# Side-chain edits in a minibinder against a Serratia fonticola VOC family protein

An arginine ends the target chain, at the tip of a proline-rich tail bordering a site of aromatic strands and helices. The target, a VOC family protein from Serratia fonticola (possibly a single domain), was paired with a 91-residue minibinder. All structures and binding effects described here were computed, not measured in a laboratory.

Target sequence: MMTTPAASFQSSSFVIAVRDLKTSSAYFSDVLGFDLAWPEGMGWQLATRGCVRIMLGHSPDAMSPAETGDHNYFAYLYVDDTQTLYDEFVSKGAIILAPPR

Starting binder: DDDWELTIRRALSGSSGDSERARRFVRFLRRAERHGIDFFVIAAPPSPDSADADDAIIIVIVEASSVNEEFVYAVAANGSGFFDVDADDDQ

This is the structural model for those sequences.
């Protein structure tokens, strides 16, 4: 009897709505150090950094995160060194809500 | 410092900081800190029209090596109230 290989998930993406795709894409790229993988003009962008993949959708009339229900706009991203990433983010002007704890 | 709790509550619920949802999230983060989870918190950019400046997406950046079994339970079970004894969300 031959063993059949099982299929494997390869990656995943967060999907978030942003009210101005160009501005938000620039923030992810210039401030958060993500690469932008897709051409301009599609109404969508894929921001990537390491294993993190975030699809940004242009939605100028999107409901606010508070109107979308429980927990749909939170993300938890895991990194090998929070202090180093924090220092990079601060140096690039990231919006910090809580410093390293 | 203690300012971060108010900052997050305002980001999630406006200048009042009064949303039960925001309070639950802050309690979760405070408990994660007490359990040795290393993290910081950023916002995605707010709308360029700024009428809803508190409408940013919230991203928690977690040191992977600080994650422990209690944090996994909190994320997996039923949300931010798991560690908050006052919420009676004991799972």
């Amino acid at each position: 009897m031959m063993t059949t290989p099982a299929a494997s998930f390869q990656s995943s993406s967060f999907v978030i709505a942003v009210r101005d795709l160009k501005t938000s894409s620039a923030y992810f790229s210039d401030v958060l150090g993500f690469d932008l993988a897709w051409p301009e003009g599609m109404g969508w962008q894929l921001a990537t950094r390491g294993c993190v993949r975030i699809m940004l959708g242009h939605s100028p009339d999107a409901m606010s995160p508070a109107e979308t229900g429980d927990h749909n706009y939170f993300a938890y991203l895991y990194v090998d060194d929070t202090q180093t990433l924090y220092d990079e983010f601060v140096s690039k002007g990231a919006i910090i809500l809580a410093p390293p704890r | 410092d203690d300012d971060w709790e108010l900052t997050i509550r305002r980001a999630l619920s406006g200048s009042s900081g009064d949303s039960e949802r925001a309070r639950r999230f802050v309690r979760f983060l405070r408990r994660a800190e007490r359990h040795g989870i290393d993290f910081f918190v950023i916002a995605a950019p707010p709308s360029p029209d700024s009428a809803d400046a508190d409408d940013a997406i919230i991203i928690v950046i977690v040191e992977a090596s600080s994650v422990n079994e209690e944090f996994v339970y909190a994320v997996a079970a039923n949300g931010s109230g798991f560690f908050d004894v006052d919420a009676d969300d004991d799972q």

Each variant was compared with the parent sequence, the best design up to that point. Edits were carried forward only where stated.

## The binder strands and their surroundings

In D1S/A64G, binder Asp1 had lacked steady contacts, while Ala64 had formed a backbone hydrogen bond with target Val79. The variant seemed, as modelled, to bind about as strongly as the parent sequence. Ser1 only grazed target Arg101, and Gly64 kept the bond, which requires no side chain.

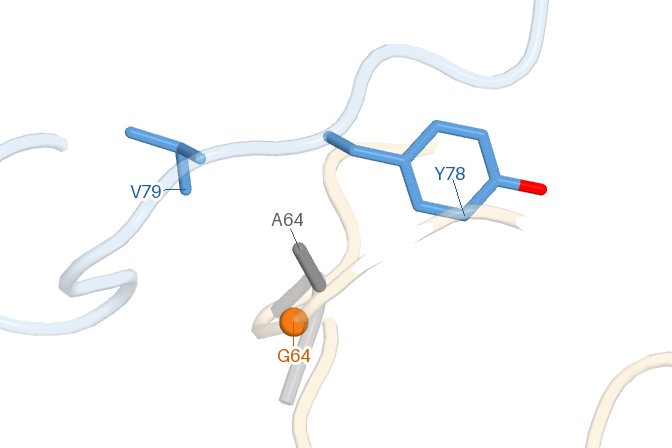
A64G near target Tyr78 and Val79, with the old side chain in gray, the new in orange and target residues in blue. Throughout, dashed lines are the polar contacts of just the one model drawn; the text follows the consensus of the predictions, so the two can differ.

F40Y/E63V replaced binder Phe40, which had nestled among target Thr82, Leu85, Tyr86, Phe89, Pro99 and Pro100, and Glu63, which had hydrogen-bonded to target Thr82. With these edits in place, predicted binding was far weaker. No reliable pose emerged. Burying a hydroxyl in a largely nonpolar pocket may have been costly, but the edits were not separated.

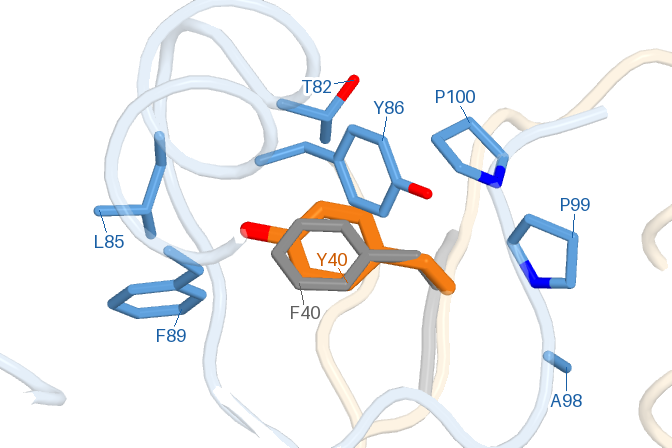
F40Y among target Thr82, Leu85, Tyr86, Phe89 and Pro100.

R21D/S47A changed binder Arg21, which had hydrogen-bonded to target Gly69 and Tyr73 and touched Asp70, and Ser47, which had no steady partner. The pair was predicted to be neutral for binding. Ala47 brushed target Thr23, and Asp21 lay beside the like-charged target Asp70, suggesting that this edge tolerated charge reversal.

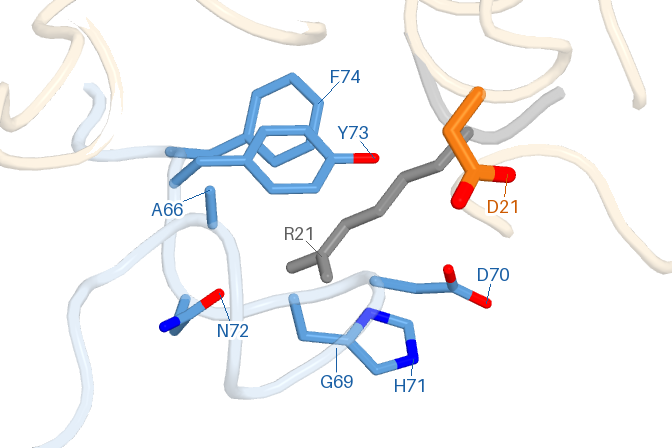
R21D beside target Gly69, Asp70 and Tyr73.

R21M/S47Y/D55W/I61F altered the same positions, plus binder Asp55, salt-bridged to target Arg19, and Ile61, packed against target Leu77 and Val79. These edits left predicted binding essentially unchanged. Met21 touched target Tyr73, Tyr47 hydrogen-bonded to target Ser24, Trp55 spread across target Ala17 to Arg19 and Ala62 to Pro65, and Phe61 reached target Leu85 and Phe89. Added packing may merely have offset lost polar bonds.

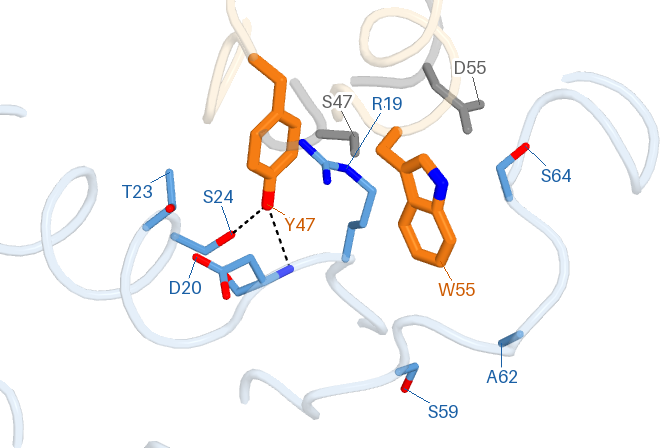
D55W and S47Y near target Arg19, Thr23, Ser24 and Ser64.

F40P/E63D involved the binder's pocket-filling Phe40 and its Glu63, the partner of target Thr82. In the model, these edits disfavored binding. Pro40 retained only target Pro100, and the shorter Asp63 lost the Thr82 hydrogen bonds. The vacated pocket and proline's poor fit to a strand were plausible causes.

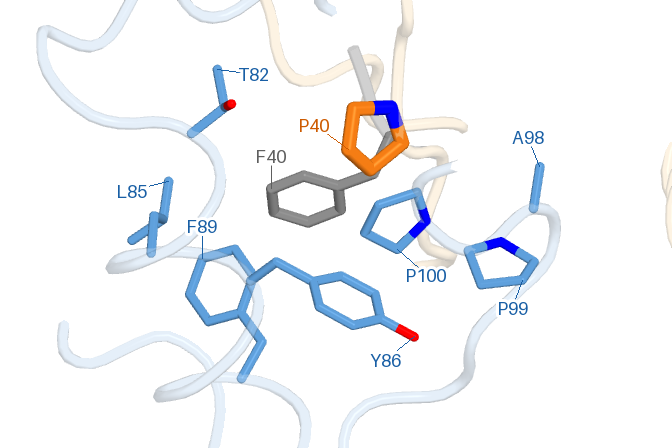
F40P facing target Leu85, Tyr86, Phe89 and Pro100.

E33R/F39R/I58V/V62E replaced binder Glu33 and Phe39, bound to target Arg101 by a salt bridge and a backbone bond respectively, and Ile58 and Val62, strand residues against target Phe74 and Tyr78. The variant appeared in the model to bind far less strongly. Arg33 sat near the like-charged Arg101, Arg39 made only glancing contacts, Val58 lost Phe74, and Glu62 hydrogen-bonded to target Tyr76. Crowded positive charges, or a carboxylate against aromatic rings, may have been responsible.

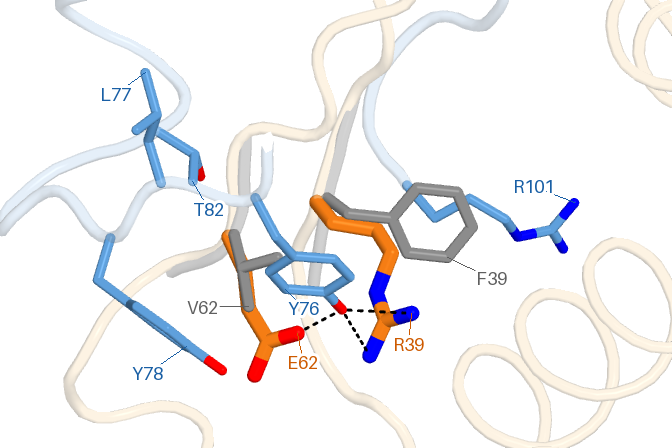
V62E and F39R near target Tyr76, Tyr78, Thr82 and Arg101.

## The connecting loop and the target tail

P46D/A53G changed two binder loop residues: Pro46 had grazed target Ile95, and Ala53 had no steady contact. With these edits, predicted binding was stronger, and the variant became the parent sequence. Asp46 formed a salt bridge with target Arg19 and backbone bonds with target Arg19 and Asp20, while Gly53 merely brushed Ile95. Replacing proline supplied a backbone NH as well as a complementary charge, and glycine may have eased the loop's rearrangement.

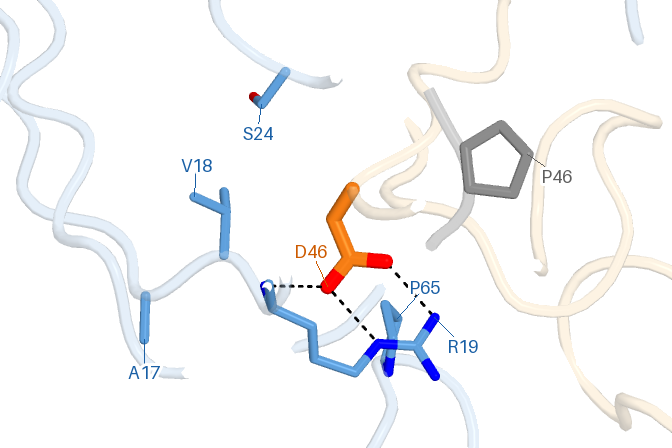
P46D near target Val18, Arg19 and Pro65, with the old binder laid onto the new pose.

E33R/V62I removed the salt bridge from binder Glu33 to target Arg101 and enlarged Val62, which had rested on target Tyr78. The pair was predicted to benefit binding and was carried forward. Arg33 hydrogen-bonded to the backbone of target Pro99, and Ile62 additionally touched target Tyr76, although binder Phe39 lost its hold on Arg101. The contacts did not single out a cause.

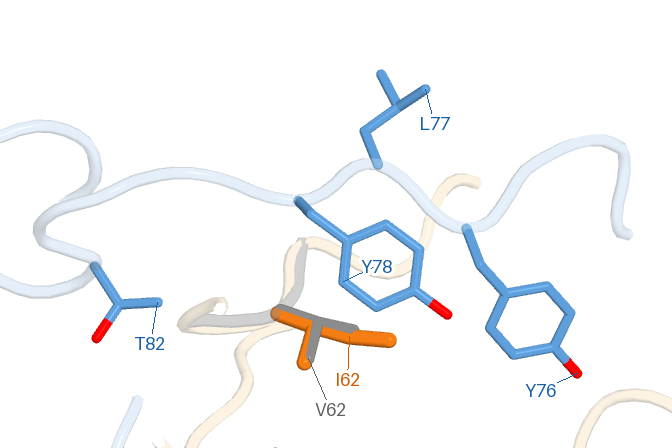
V62I beside target Tyr76 and Tyr78.

In I42R/A43V/D55K/V60L, binder Ile42 had packed against target Leu32 and Phe89, Ala43 against target Ile95 and Leu97, and Val60 against target Tyr76, while Asp55 had paired with target Arg19. These edits severely hurt predicted binding, and no dependable pose was obtained. A buried charge at binder position 42, repulsion at 55 or crowding at 43 and 60 could each have contributed.

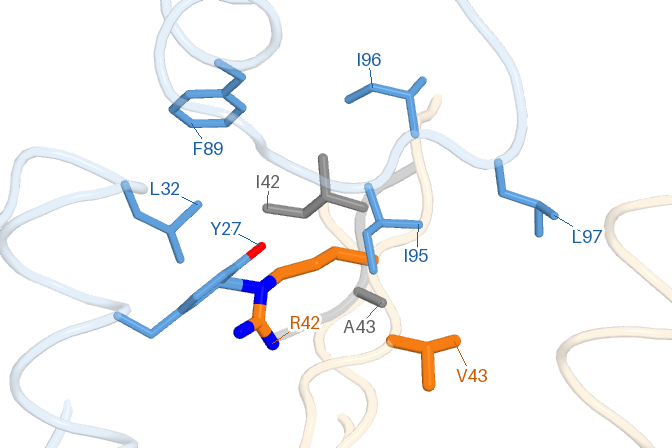
I42R and A43V near target Tyr27, Leu32, Phe89, Ile95 and Leu97.

R24S/G36V/A44V/I62M changed binder Arg24 and Gly36, which had skimmed target Asp70 and Arg101, and Ala44 and Ile62, which had packed against target Tyr27/Phe28 and Tyr76/Tyr78 respectively. In the model, the edits disfavored binding. Ser24 and Val36 had no steady partners, while Val44 and Met62 kept the old ones, so the contacts explained little.

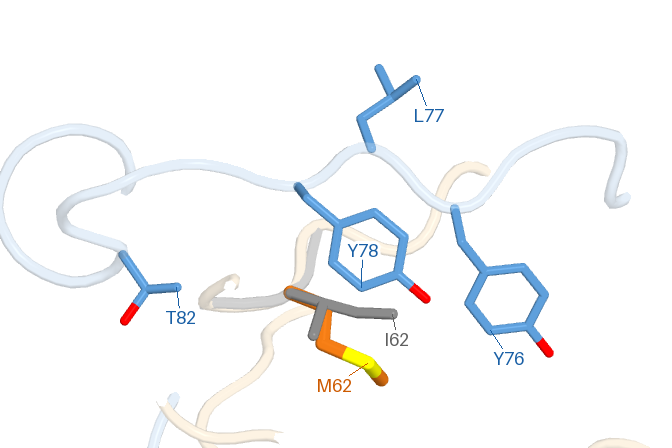
I62M against target Tyr76 and Tyr78.

## The first helix and the second strand

L12V/E63L replaced binder Leu12, by then only grazing target Ala66, and Glu63, bonded to target Thr82 but near the like-charged Asp81. The variant seemed, by prediction, to bind about as strongly as the parent sequence. Val12 met target Asn72 and Tyr73, and Leu63 packed along target Asp80 to Thr82. The glutamate's hydrogen bonds were apparently replaceable.

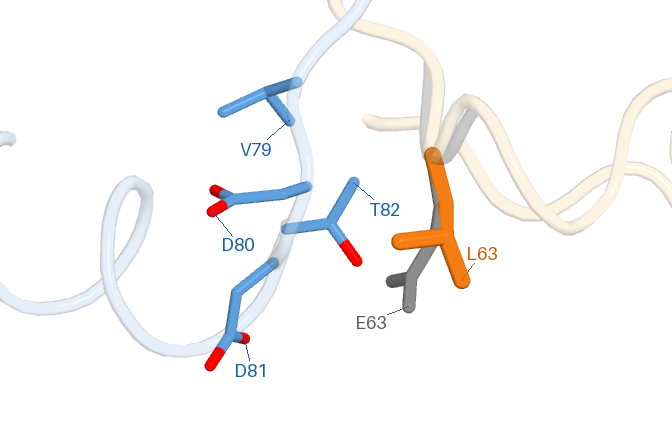
E63L near target Asp80, Asp81 and Thr82.

T7R/I8V/L12V/I58V changed binder Thr7, Ile8 and Ile58, all against target Leu97, together with the lightly engaged Leu12. With these edits in place, predicted binding was stronger, and all were carried forward. Arg7 hydrogen-bonded to the backbone of target Ile96 and Leu97, and Val8 stayed on Leu97. Val12 and Val58 touched target Phe74, and Val58 paired with the backbone of target Tyr73 and Ala75. Smaller side chains may have let helix and strand settle together, although no edit was isolated.

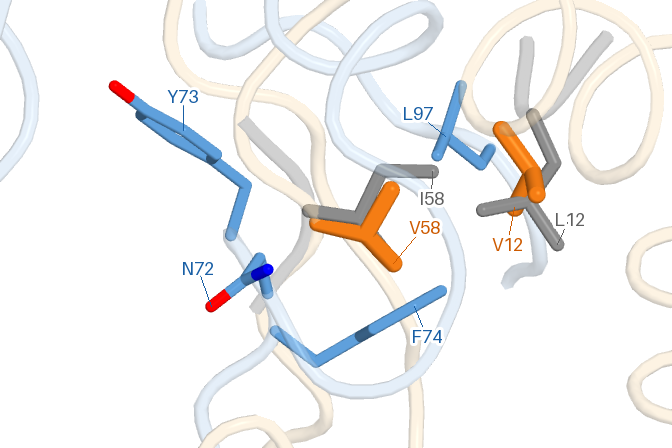
I58V and L12V near target Tyr73, Phe74 and Leu97.

I62F/G81I enlarged binder Ile62, on target Tyr76 and Tyr78, and Gly81, which had no steady contact. The pair was predicted to be neutral for binding. Phe62 kept both tyrosines and Ile81 found no partner, suggesting room for a ring at position 62.

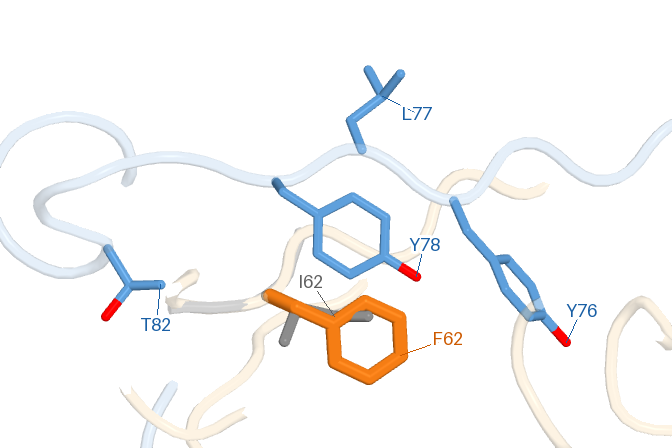
I62F beside target Tyr76 and Tyr78.

R7V/V60M replaced binder Arg7, bonded to the backbone of target Ile96 and Leu97, and Val60, packed against target Tyr76. These edits hurt predicted binding. Val7 still touched Leu97 but lost the hydrogen bonds. Met60 kept the valine's contacts, while binder Val12 and Phe25 left target Phe74. Either the missing bonds or the longer strand side chain may have unsettled this region.

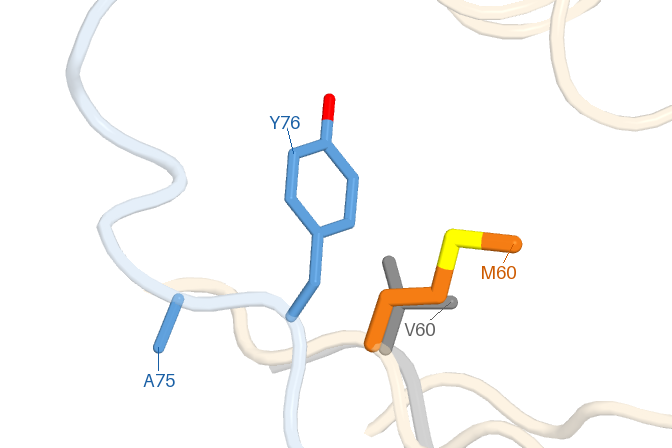
V60M near target Ala75 and Tyr76.

F39M/I62V altered binder Phe39, which had grazed target Pro99 and Pro100, and Ile62, on target Tyr76 and Tyr78. The edits had a neutral influence on modelled binding. Met39 remained peripheral, and Val62 gave up Tyr76, suggesting that this contact was dispensable.

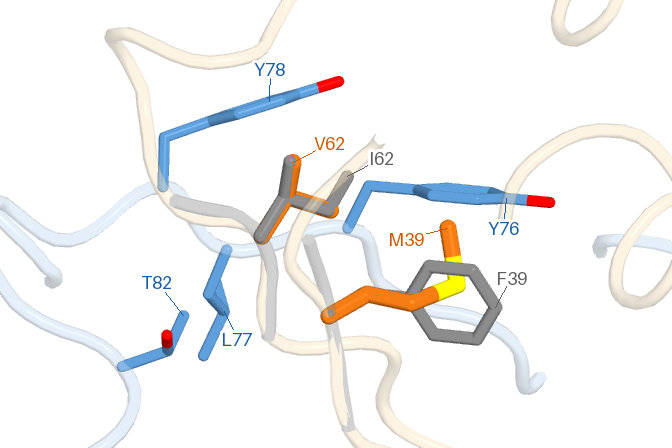
I62V and F39M, with target Tyr76, Tyr78 and Thr82.

## Charged contacts around the rim

D46N/I59S changed binder Asp46, salt-bridged to target Arg19, and Ile59, packed against target Phe28, Ala75 and Leu77. The variant appeared in the model to bind less strongly. Asn46 kept the backbone bonds but lost the salt bridge, which binder Asp55 took up. Ser59 hydrogen-bonded to the Ala75 backbone but lost Phe28 and Leu77. Both the lost charge and the lost nonpolar packing could have mattered.

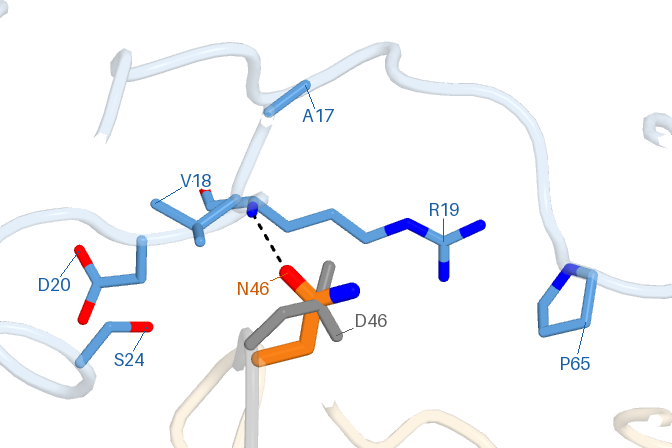
D46N beside target Val18, Arg19 and Asp20.

R21A/A51D replaced binder Arg21, then bonded to the backbone of target Ala66 and Gly69, and Ala51, which had brushed target Ile95. With these edits, predicted binding was about the same. Ala21 only skimmed target Asp70 and Tyr73, and Asp51 stayed marginal, again suggesting that Arg21 contributed little.

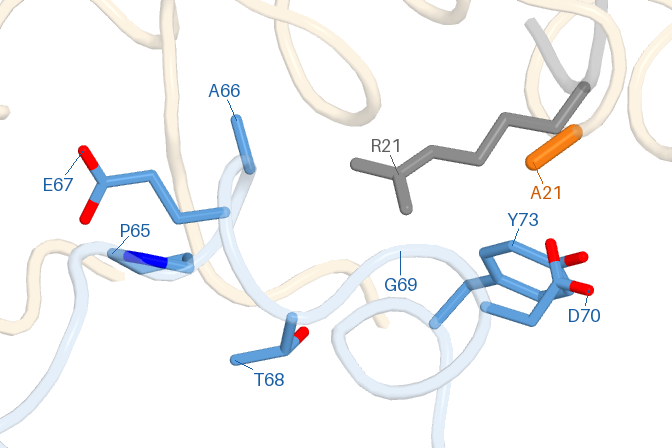
R21A near target Ala66, Gly69, Asp70 and Tyr73.

R33E/G81N changed binder Arg33, which had bonded to target Pro99 and Arg101, and the unengaged Gly81. The pair was predicted to be neutral for binding. Glu33 restored the Arg101 salt bridge, binder Phe39 regained its backbone bond there, and Asn81 found no partner. The tail apparently accommodated either charge through different contacts.

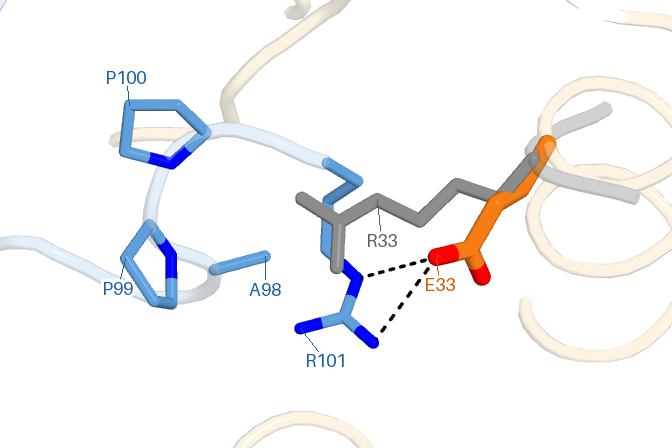
R33E near target Pro99, Pro100 and Arg101.

## The complex and the target's preferences

The best design carried T7R/I8V/L12V/E33R/P46D/A53G/I58V/V62I. It was predicted to bind far better than the starting binder, with a confidently modelled interface.

Final binder: DDDWELRVRRAVSGSSGDSERARRFVRFLRRARRHGIDFFVIAAPDSPDSADGDDAIVIVIIEASSVNEEFVYAVAANGSGFFDVDADDDQ

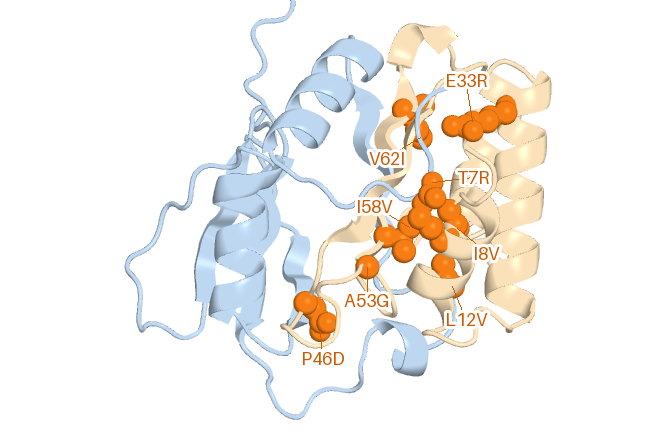
The whole final complex, with the target in pale blue, the binder in pale orange and side chains that differ from the start as orange spheres.

The predictions favored two binder strands paired with the target backbone: positions 41 and 43 along target Ile95 to Ala98, and positions 58 to 64 along target Tyr73 to Val79. They favored nonpolar side chains on these strands, notably Phe40 in the pocket by target Tyr86 and Phe89, Ile42 by target Leu32, Ile59 by target Phe28, and valine at 58 and 60. Binder position 62 accepted valine, isoleucine or phenylalanine.

Around this core, the models favored an acidic binder residue 46 facing target Arg19, glycine at 53, arginine at 7 reaching the target backbone, and valines at 8 and 12 against target Leu97 and Phe74. Binder positions 21, 47 and 81 were permissive, and 33 accepted either charge.

The predictions argued against tyrosine or proline at binder position 40, charge at 42 or 62, serine at 59, and longer side chains at 60. Every variant combined edits, so these preferences remained inferences about individual positions.